The target was a bacterial protein containing a nucleotidyltransferase domain, and the binder was a 118-residue nanobody.

Target sequence: MRQIISYGSVKTIYIDKEKVLKELKKVAEEAQKNFPEIKEIILFGSFAKGEQTGLSDLDIFIVAENQPSNPFERIKPYFNFFADKLKIAIDIIIVTPEEKESFKEMLKDSLILITRT

Starting nanobody: QVQLVESGGGLVQAGGSLRLSCAASRSSVRIFGMGWYRQAPGKQRELVADITNKGLTIYADSVKGRFTIARDNAKNTAYLQMNSLKPEDTAVYYCNAFIEGRGLEELWGQGTQVTVSS

Here is the predicted structure of the unmutated complex.
Amino acid sequence: MRQIISYGSVKTIYIDKEKVLKELKKVAEEAQKNFPEIKEIILFGSFAKGEQTGLSDLDIFIVAENQPSNPFERIKPYFNFFADKLKIAIDIIIVTPEEKESFKEMLKDSLILITRT
Amino acid sequence: QVQLVESGGGLVQAGGSLRLSCAASRSSVRIFGMGWYRQAPGKQRELVADITNKGLTIYADSVKGRFTIARDNAKNTAYLQMNSLKPEDTAVYYCNAFIEGRGLEELWGQGTQVTVSS
């Protein structure tokens, strides 16, 4: 068990990876229902590779249709949704399906959480 | 509480270069995206470049190949290298950052004039 807050501060000295991933999968399933444009939600970075520490962020990669070009407008709704529901610091990247190809290397050791058929 | 401190603007001849800097004060707040927008008189503020804390960059088409954005996460500072400047690049350049507040919020610098003379 560990404890972290992205908008206040509570620090944890260790991370229970299985519990974090279980909670993340639950929140990702809720996001899919709340945001119809989402095609995929993917975990990448240290947590996906098993290299996480007690200070690691959750690195979340979302593929979604019909995204604005303005970076803030693109990420704000998804950042707020995940940050509100997760007690660990997050980083989030939003791309369209057309943009996804450019990130193949970043996603090499990633874990797909959600895929919409 | 977090302030963006901008520097590096000025007057330059066409074909010249400038480097803008934007440093965030008080780094207790997580800073995600950093970048620049610009606004010429009578025009809307437009995105110039943005860089995430993972180093991913976005550029406006009008500056691709001429401008480069970079970031030093240890210093919470972004840099915009502007090469091959044109009179059309004349504008006030505003630093922008995304921060944690009650949700994701934008923070803006005071603006720095860049004037490119022919």

The site combined a largely hydrophobic helical face (Pro71, Phe72, Ile75, Phe79), a second greasy patch (Ile93, Phe103, Met106) and an acidic cluster (Asp57, Asp59, Asp91). Numbering runs sequentially along each chain rather than following an antibody scheme.

Every structure and outcome here came from computation, with nothing measured in an assay. Each candidate was compared with the working design, the best one up to that point.

## Candidate 1: Leu56Arg

The nanobody's Leu56, in CDR2, rested against the target's Ile93, Phe103 and Met106. With arginine there, predicted binding was far weaker than the working design's. No reliable pose emerged, probably because a charged group suits that greasy patch poorly.

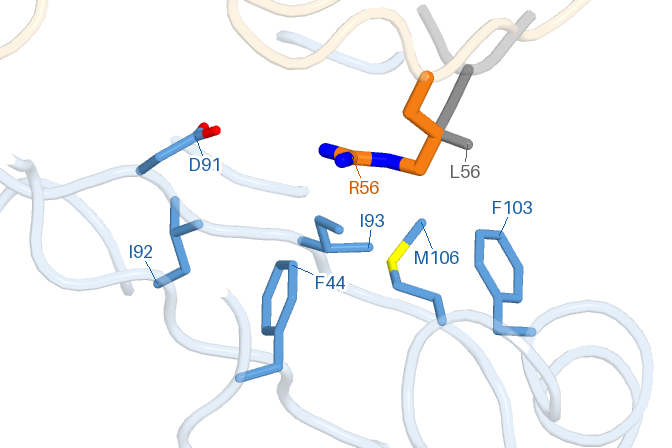
Leu56Arg near target Ile93, Phe103 and Met106, with the old side chain gray, the new one orange and target residues blue. The close-ups each come from a single predicted structure, whose polar contacts are dashed; the text goes by what most predictions agree on, which may be fewer bonds.

## Candidate 2: Gly101Ala

The binder's Gly101, in CDR3, had no lasting contact with the target. Adding a methyl group with Gly101Ala weakened the modelled interaction. Alanine made no steady contact either, so the contacts don't explain the loss.

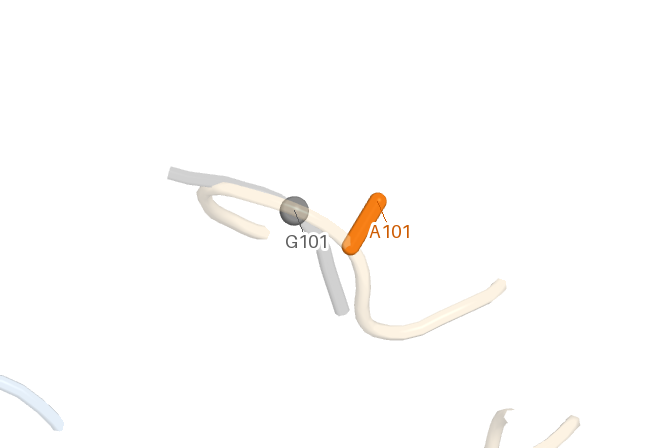
Gly101Ala, with no target residue close enough to draw.

## Candidate 3: Leu104Phe

In CDR3, Leu104 nestled among the target's Phe72, Ile75, Lys76 and Phe79, while its backbone hydrogen-bonded to Asn80. Leu104Phe severely impaired predicted binding. The complex could not be placed with confidence, suggesting that a rigid ring fits poorly where leucine sat.

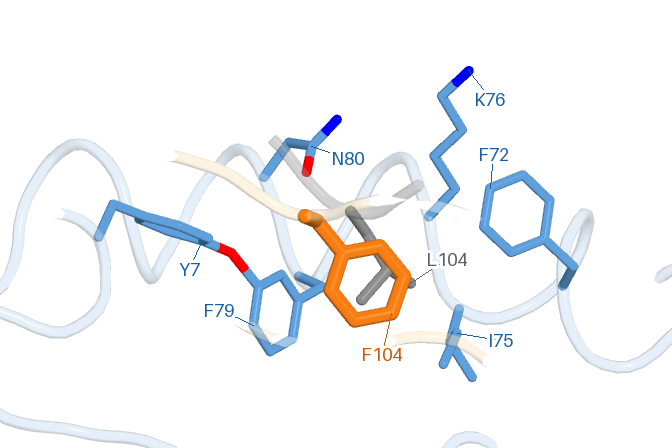
Leu104Phe laid onto the earlier pose, near target Phe72, Ile75, Lys76 and Phe79.

## Candidate 4: Glu106Gly

The binder's Glu106, also in CDR3, leaned on the target's Phe72. The glycine variant was predicted to bind far more weakly and had no dependable pose. Losing glutamate may have removed both packing against the ring and support for the loop.

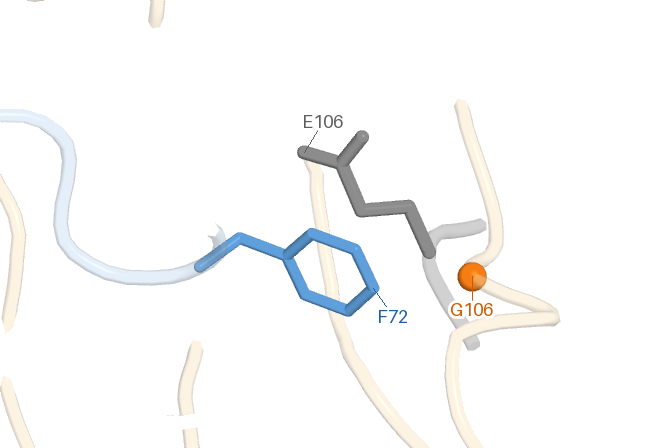
Glu106Gly laid onto the earlier pose, beside target Phe72.

## Candidate 5: Gly101Pro

Proline, the most constrained residue, replaced the CDR3 glycine that stood clear of the target. This weakened the computed interaction. Pro101 gained no stable contact, and the loop may need a backbone shape that glycine reaches more easily.

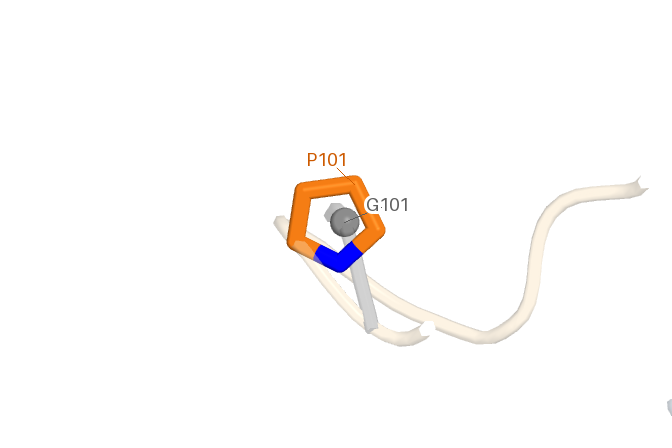
Gly101Pro, with no target residue within drawing range.

## Candidate 6: Phe32Trp

The nanobody's Phe32, in CDR1, lay against the target's Phe79. Enlarging it to tryptophan badly hurt predicted binding. The model settled on no convincing arrangement, perhaps because the larger ring crowded the interface.

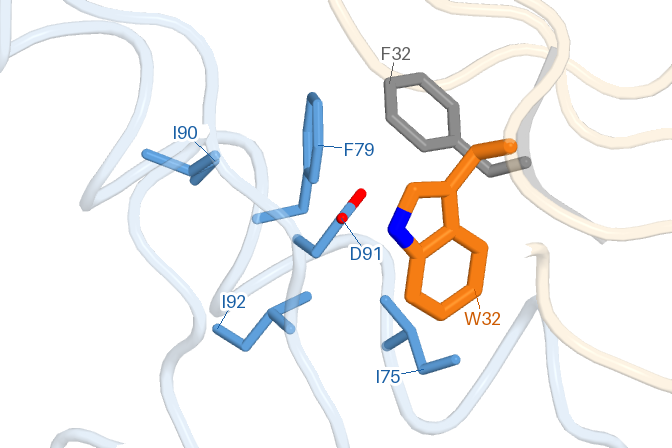
Phe32Trp near target Ile75, Phe79 and Ile90.

## Candidate 7: Gly101Glu

This mutation put an acidic side chain on the binder's Gly101, which had no regular target partner. Binding was expected to be far weaker, and the pose became uncertain. Charge may have compounded the cost of losing glycine, though no contact showed this.

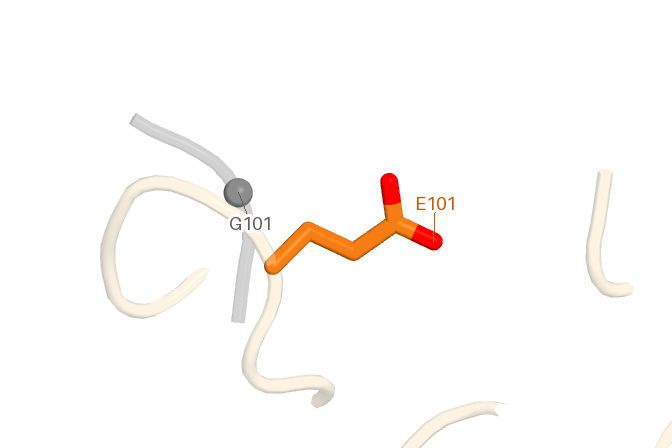
Gly101Glu, with no target residue near enough to show.

## Candidate 8: Lys54Arg

In CDR2, Lys54 formed salt bridges with the target's Asp59 and Asp91 and also packed against Asp91. Lys54Arg kept the positive charge but weakened the predicted interaction. Arginine held only Asp59, and the binder's Arg30 lost its own bridge to Asp91. The broader head group probably disturbed the shared charge network.

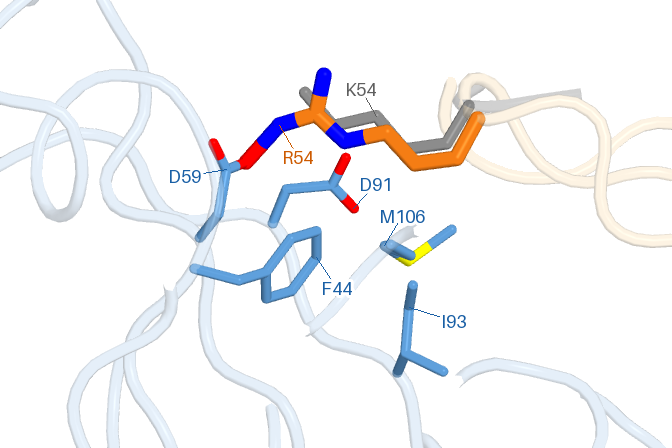
Lys54Arg near target Asp59, Asp91 and Ile93.

## Candidate 9: Gly101Ser

Small, polar serine took the place of the binder's non-contacting Gly101. The mutation impaired modelled binding. Serine found no steady partner, and with every replacement here faring worse, glycine's backbone freedom seemed the likeliest explanation.

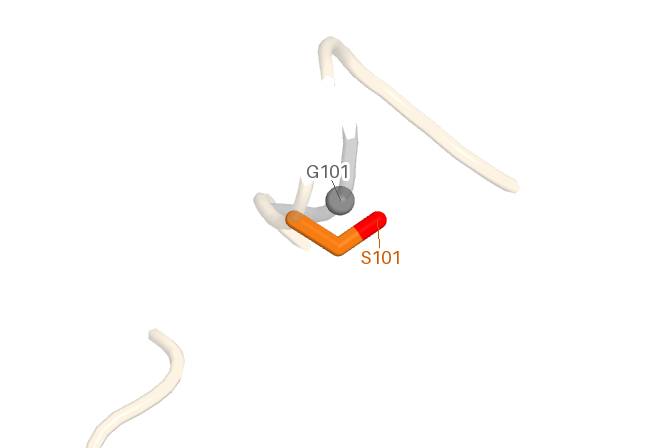
Gly101Ser, with no target residue close enough to appear.

## Candidate 10: Leu56Ser

Serine shortened the CDR2 leucine that covered the target's Ile93, Phe103 and Met106. Predicted binding fell far below the working design's, with no trustworthy pose. Like arginine, serine presumably could not supply the nonpolar surface this patch favored.

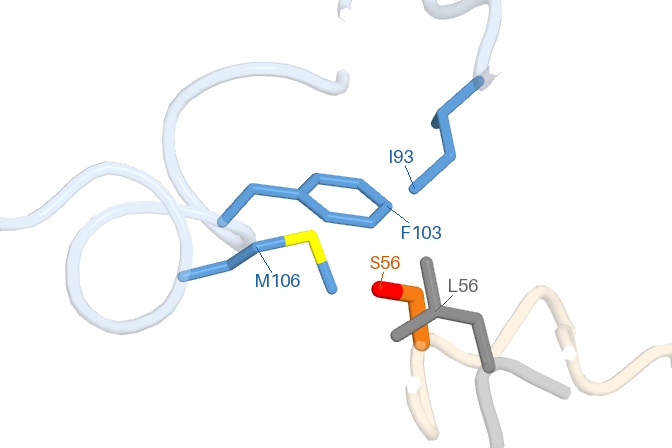
Leu56Ser beside target Ile93, Phe103 and Met106.

## Candidate 11: Leu104Pro

The binder's Leu104 met the target's helical face through its side chain and Asn80 through its backbone. Leu104Pro greatly weakened the computed interaction and left the docking unresolved. Proline has less reach and restricts the backbone, so it could have upset both kinds of contact.

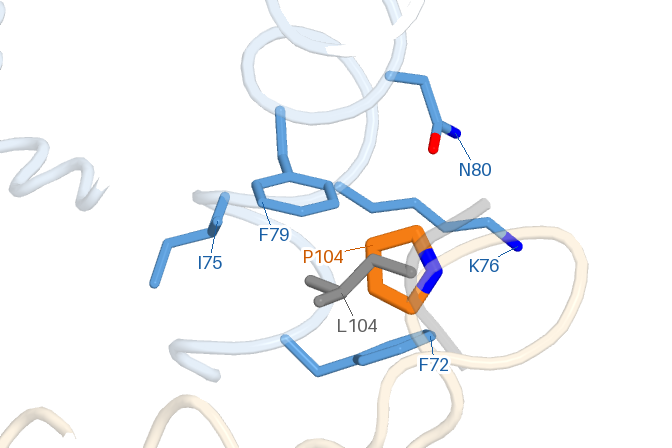
Leu104Pro near target Phe72, Ile75, Phe79 and Asn80.

## Candidate 12: Glu100Gly

In CDR3, Glu100 packed against the target's Phe79. Stripping its side chain with Glu100Gly reduced predicted binding. Glycine only grazed Phe79, and the binder's Phe98 lost contact with target Ile75, suggesting that glutamate also helped position its neighbors.

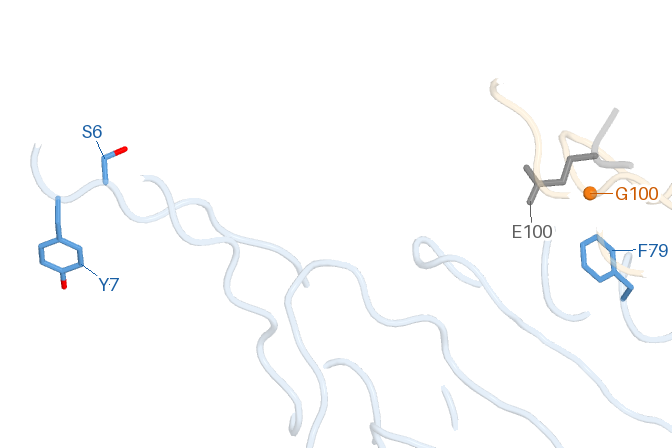
Glu100Gly near target Ser6, Tyr7 and Phe79.

## Candidate 13: Glu106Arg

Arginine reversed the charge of the binder's Glu106, which rested on target Phe72. This variant's modelled binding was far weaker, and no credible pose appeared. Since glycine had also fared badly, glutamate's particular shape or charge probably mattered more than length alone.

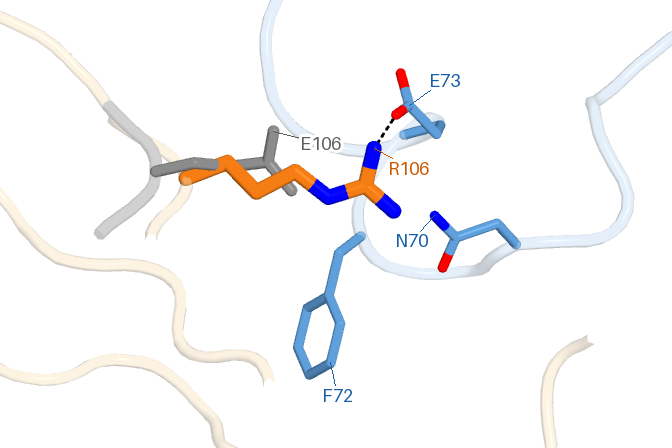
Glu106Arg near target Asn70, Phe72 and Glu73.

## Candidate 14: Leu104Val

Valine offered a shorter hydrophobic side chain where the binder's Leu104 touched target Phe72, Ile75, Lys76 and Phe79. It sharply weakened the predicted interaction, leaving no well-defined complex. Greasiness alone was apparently insufficient without leucine's reach and shape.

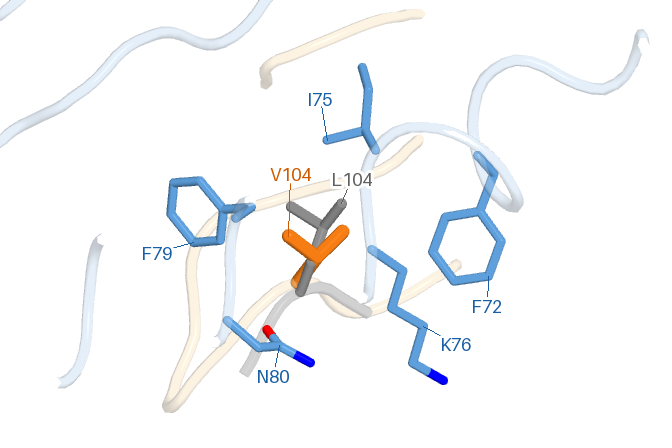
Leu104Val beside target Phe72, Ile75, Lys76 and Phe79.

## Candidate 15: Ile58Thr

The nanobody's Ile58, in CDR2, only brushed the target's Pro71. Swapping in the more polar threonine severely impaired computed binding and left the pose in doubt. So light a contact doesn't explain so large a loss, although isoleucine may have supported the surrounding binder surface.

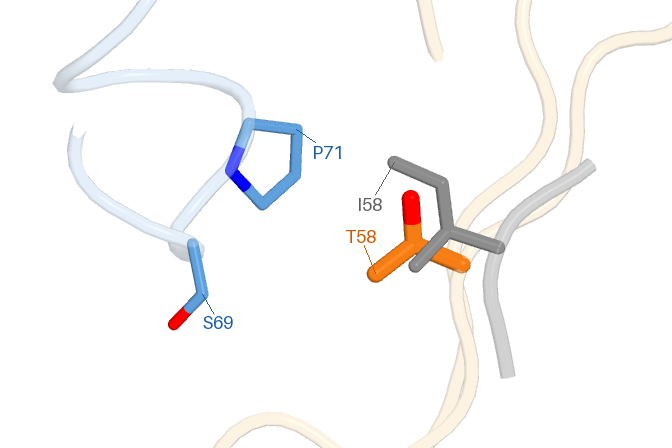
Ile58Thr near target Ser69 and Pro71.

## Candidate 16: Phe32Asn

Small, polar asparagine replaced the CDR1 phenylalanine that lay against target Phe79. Predicted binding was stronger than the working design's. Asn32 only skimmed the target's Ile75 and Phe79, so new contacts didn't account for the gain. Together with the tryptophan result, this suggested that less bulk let the surfaces settle together. Phe32Asn was carried forward.

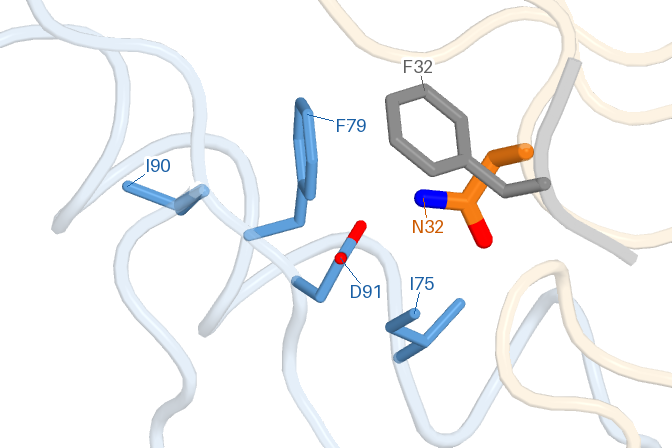
Phe32Asn near target Ile75, Phe79 and Ile90.

## Candidate 17: Asn53Arg

The binder's Asn53, in CDR2, hydrogen-bonded to the target's Asp91. Asn53Arg, added on top of Phe32Asn, strengthened the modelled interaction. Arginine formed a salt bridge with Asp91, and its positive charge likely suited the acidic cluster better than a neutral amide. It joined the working design.

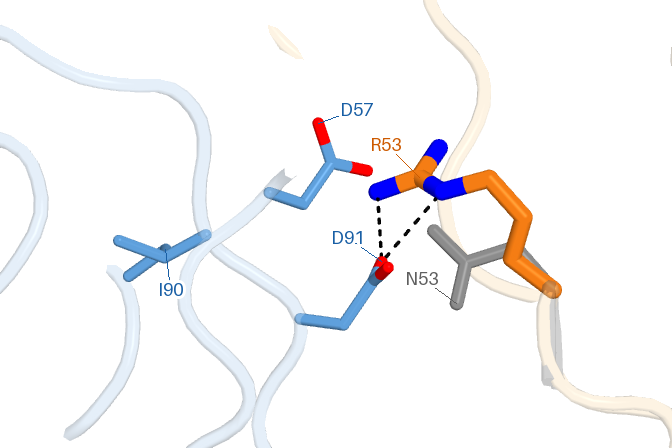
Asn53Arg near target Asp57, Ile90 and Asp91.

## Candidate 18: Leu104Tyr

In the updated working design, Leu104 packed against target Phe72 and Phe79 and kept its backbone bond to Asn80. Leu104Tyr greatly impaired predicted binding, with no secure pose. As with phenylalanine, proline and valine, the likely problem was a poor match to the space leucine filled.

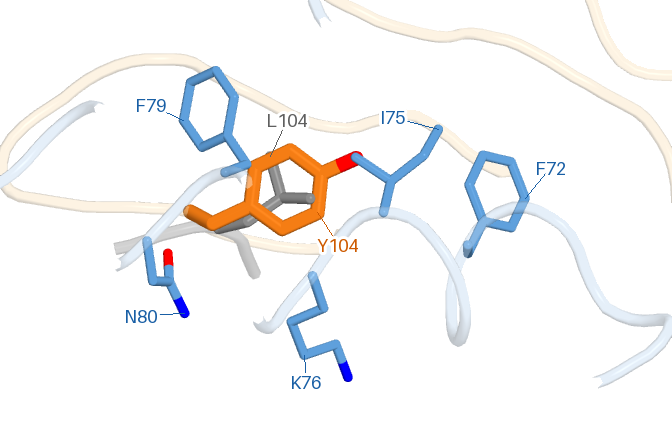
Leu104Tyr near target Phe72, Phe79 and Asn80.

## What this target wants

The best design carried Phe32Asn and Asn53Arg. It was predicted to bind far better than the starting nanobody, with a confidently modelled interface.

Final nanobody: QVQLVESGGGLVQAGGSLRLSCAASRSSVRINGMGWYRQAPGKQRELVADITRKGLTIYADSVKGRFTIARDNAKNTAYLQMNSLKPEDTAVYYCNAFIEGRGLEELWGQGTQVTVSS

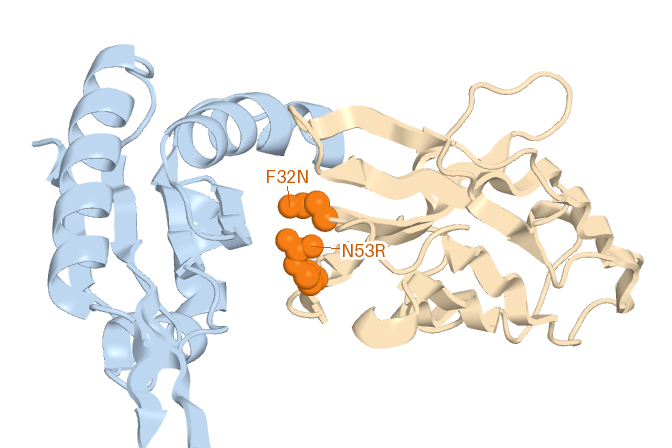
The final complex, with the target pale blue, the binder pale orange and the mutated side chains as orange spheres.

At the acidic cluster, the predictions favored positive charge in a particular arrangement. The binder's Arg30 paired with Asp57 and Asp91, Arg53 with Asp91, and Lys54 with Asp59, where lysine did better than arginine.

On the hydrophobic surfaces, they favored leucine at binder position 56, against Ile93, Phe103 and Met106, and at 104, against Phe72 and Phe79. The binder's Glu100 and Glu106 were worth keeping beside those same two rings. Its Phe98, Leu47 and Asp50 covered target Pro71, and its Tyr37 hydrogen-bonded to Asn70, though none of these was varied.

Where contact was light or absent, the predictions favored asparagine over an aromatic ring at binder position 32, isoleucine at 58 and glycine at 101. They argued against polar or charged residues at 56, larger or smaller substitutes at 104, trimming either glutamate, reversing the charge at 106, and assuming that a residue with little target contact is free to change.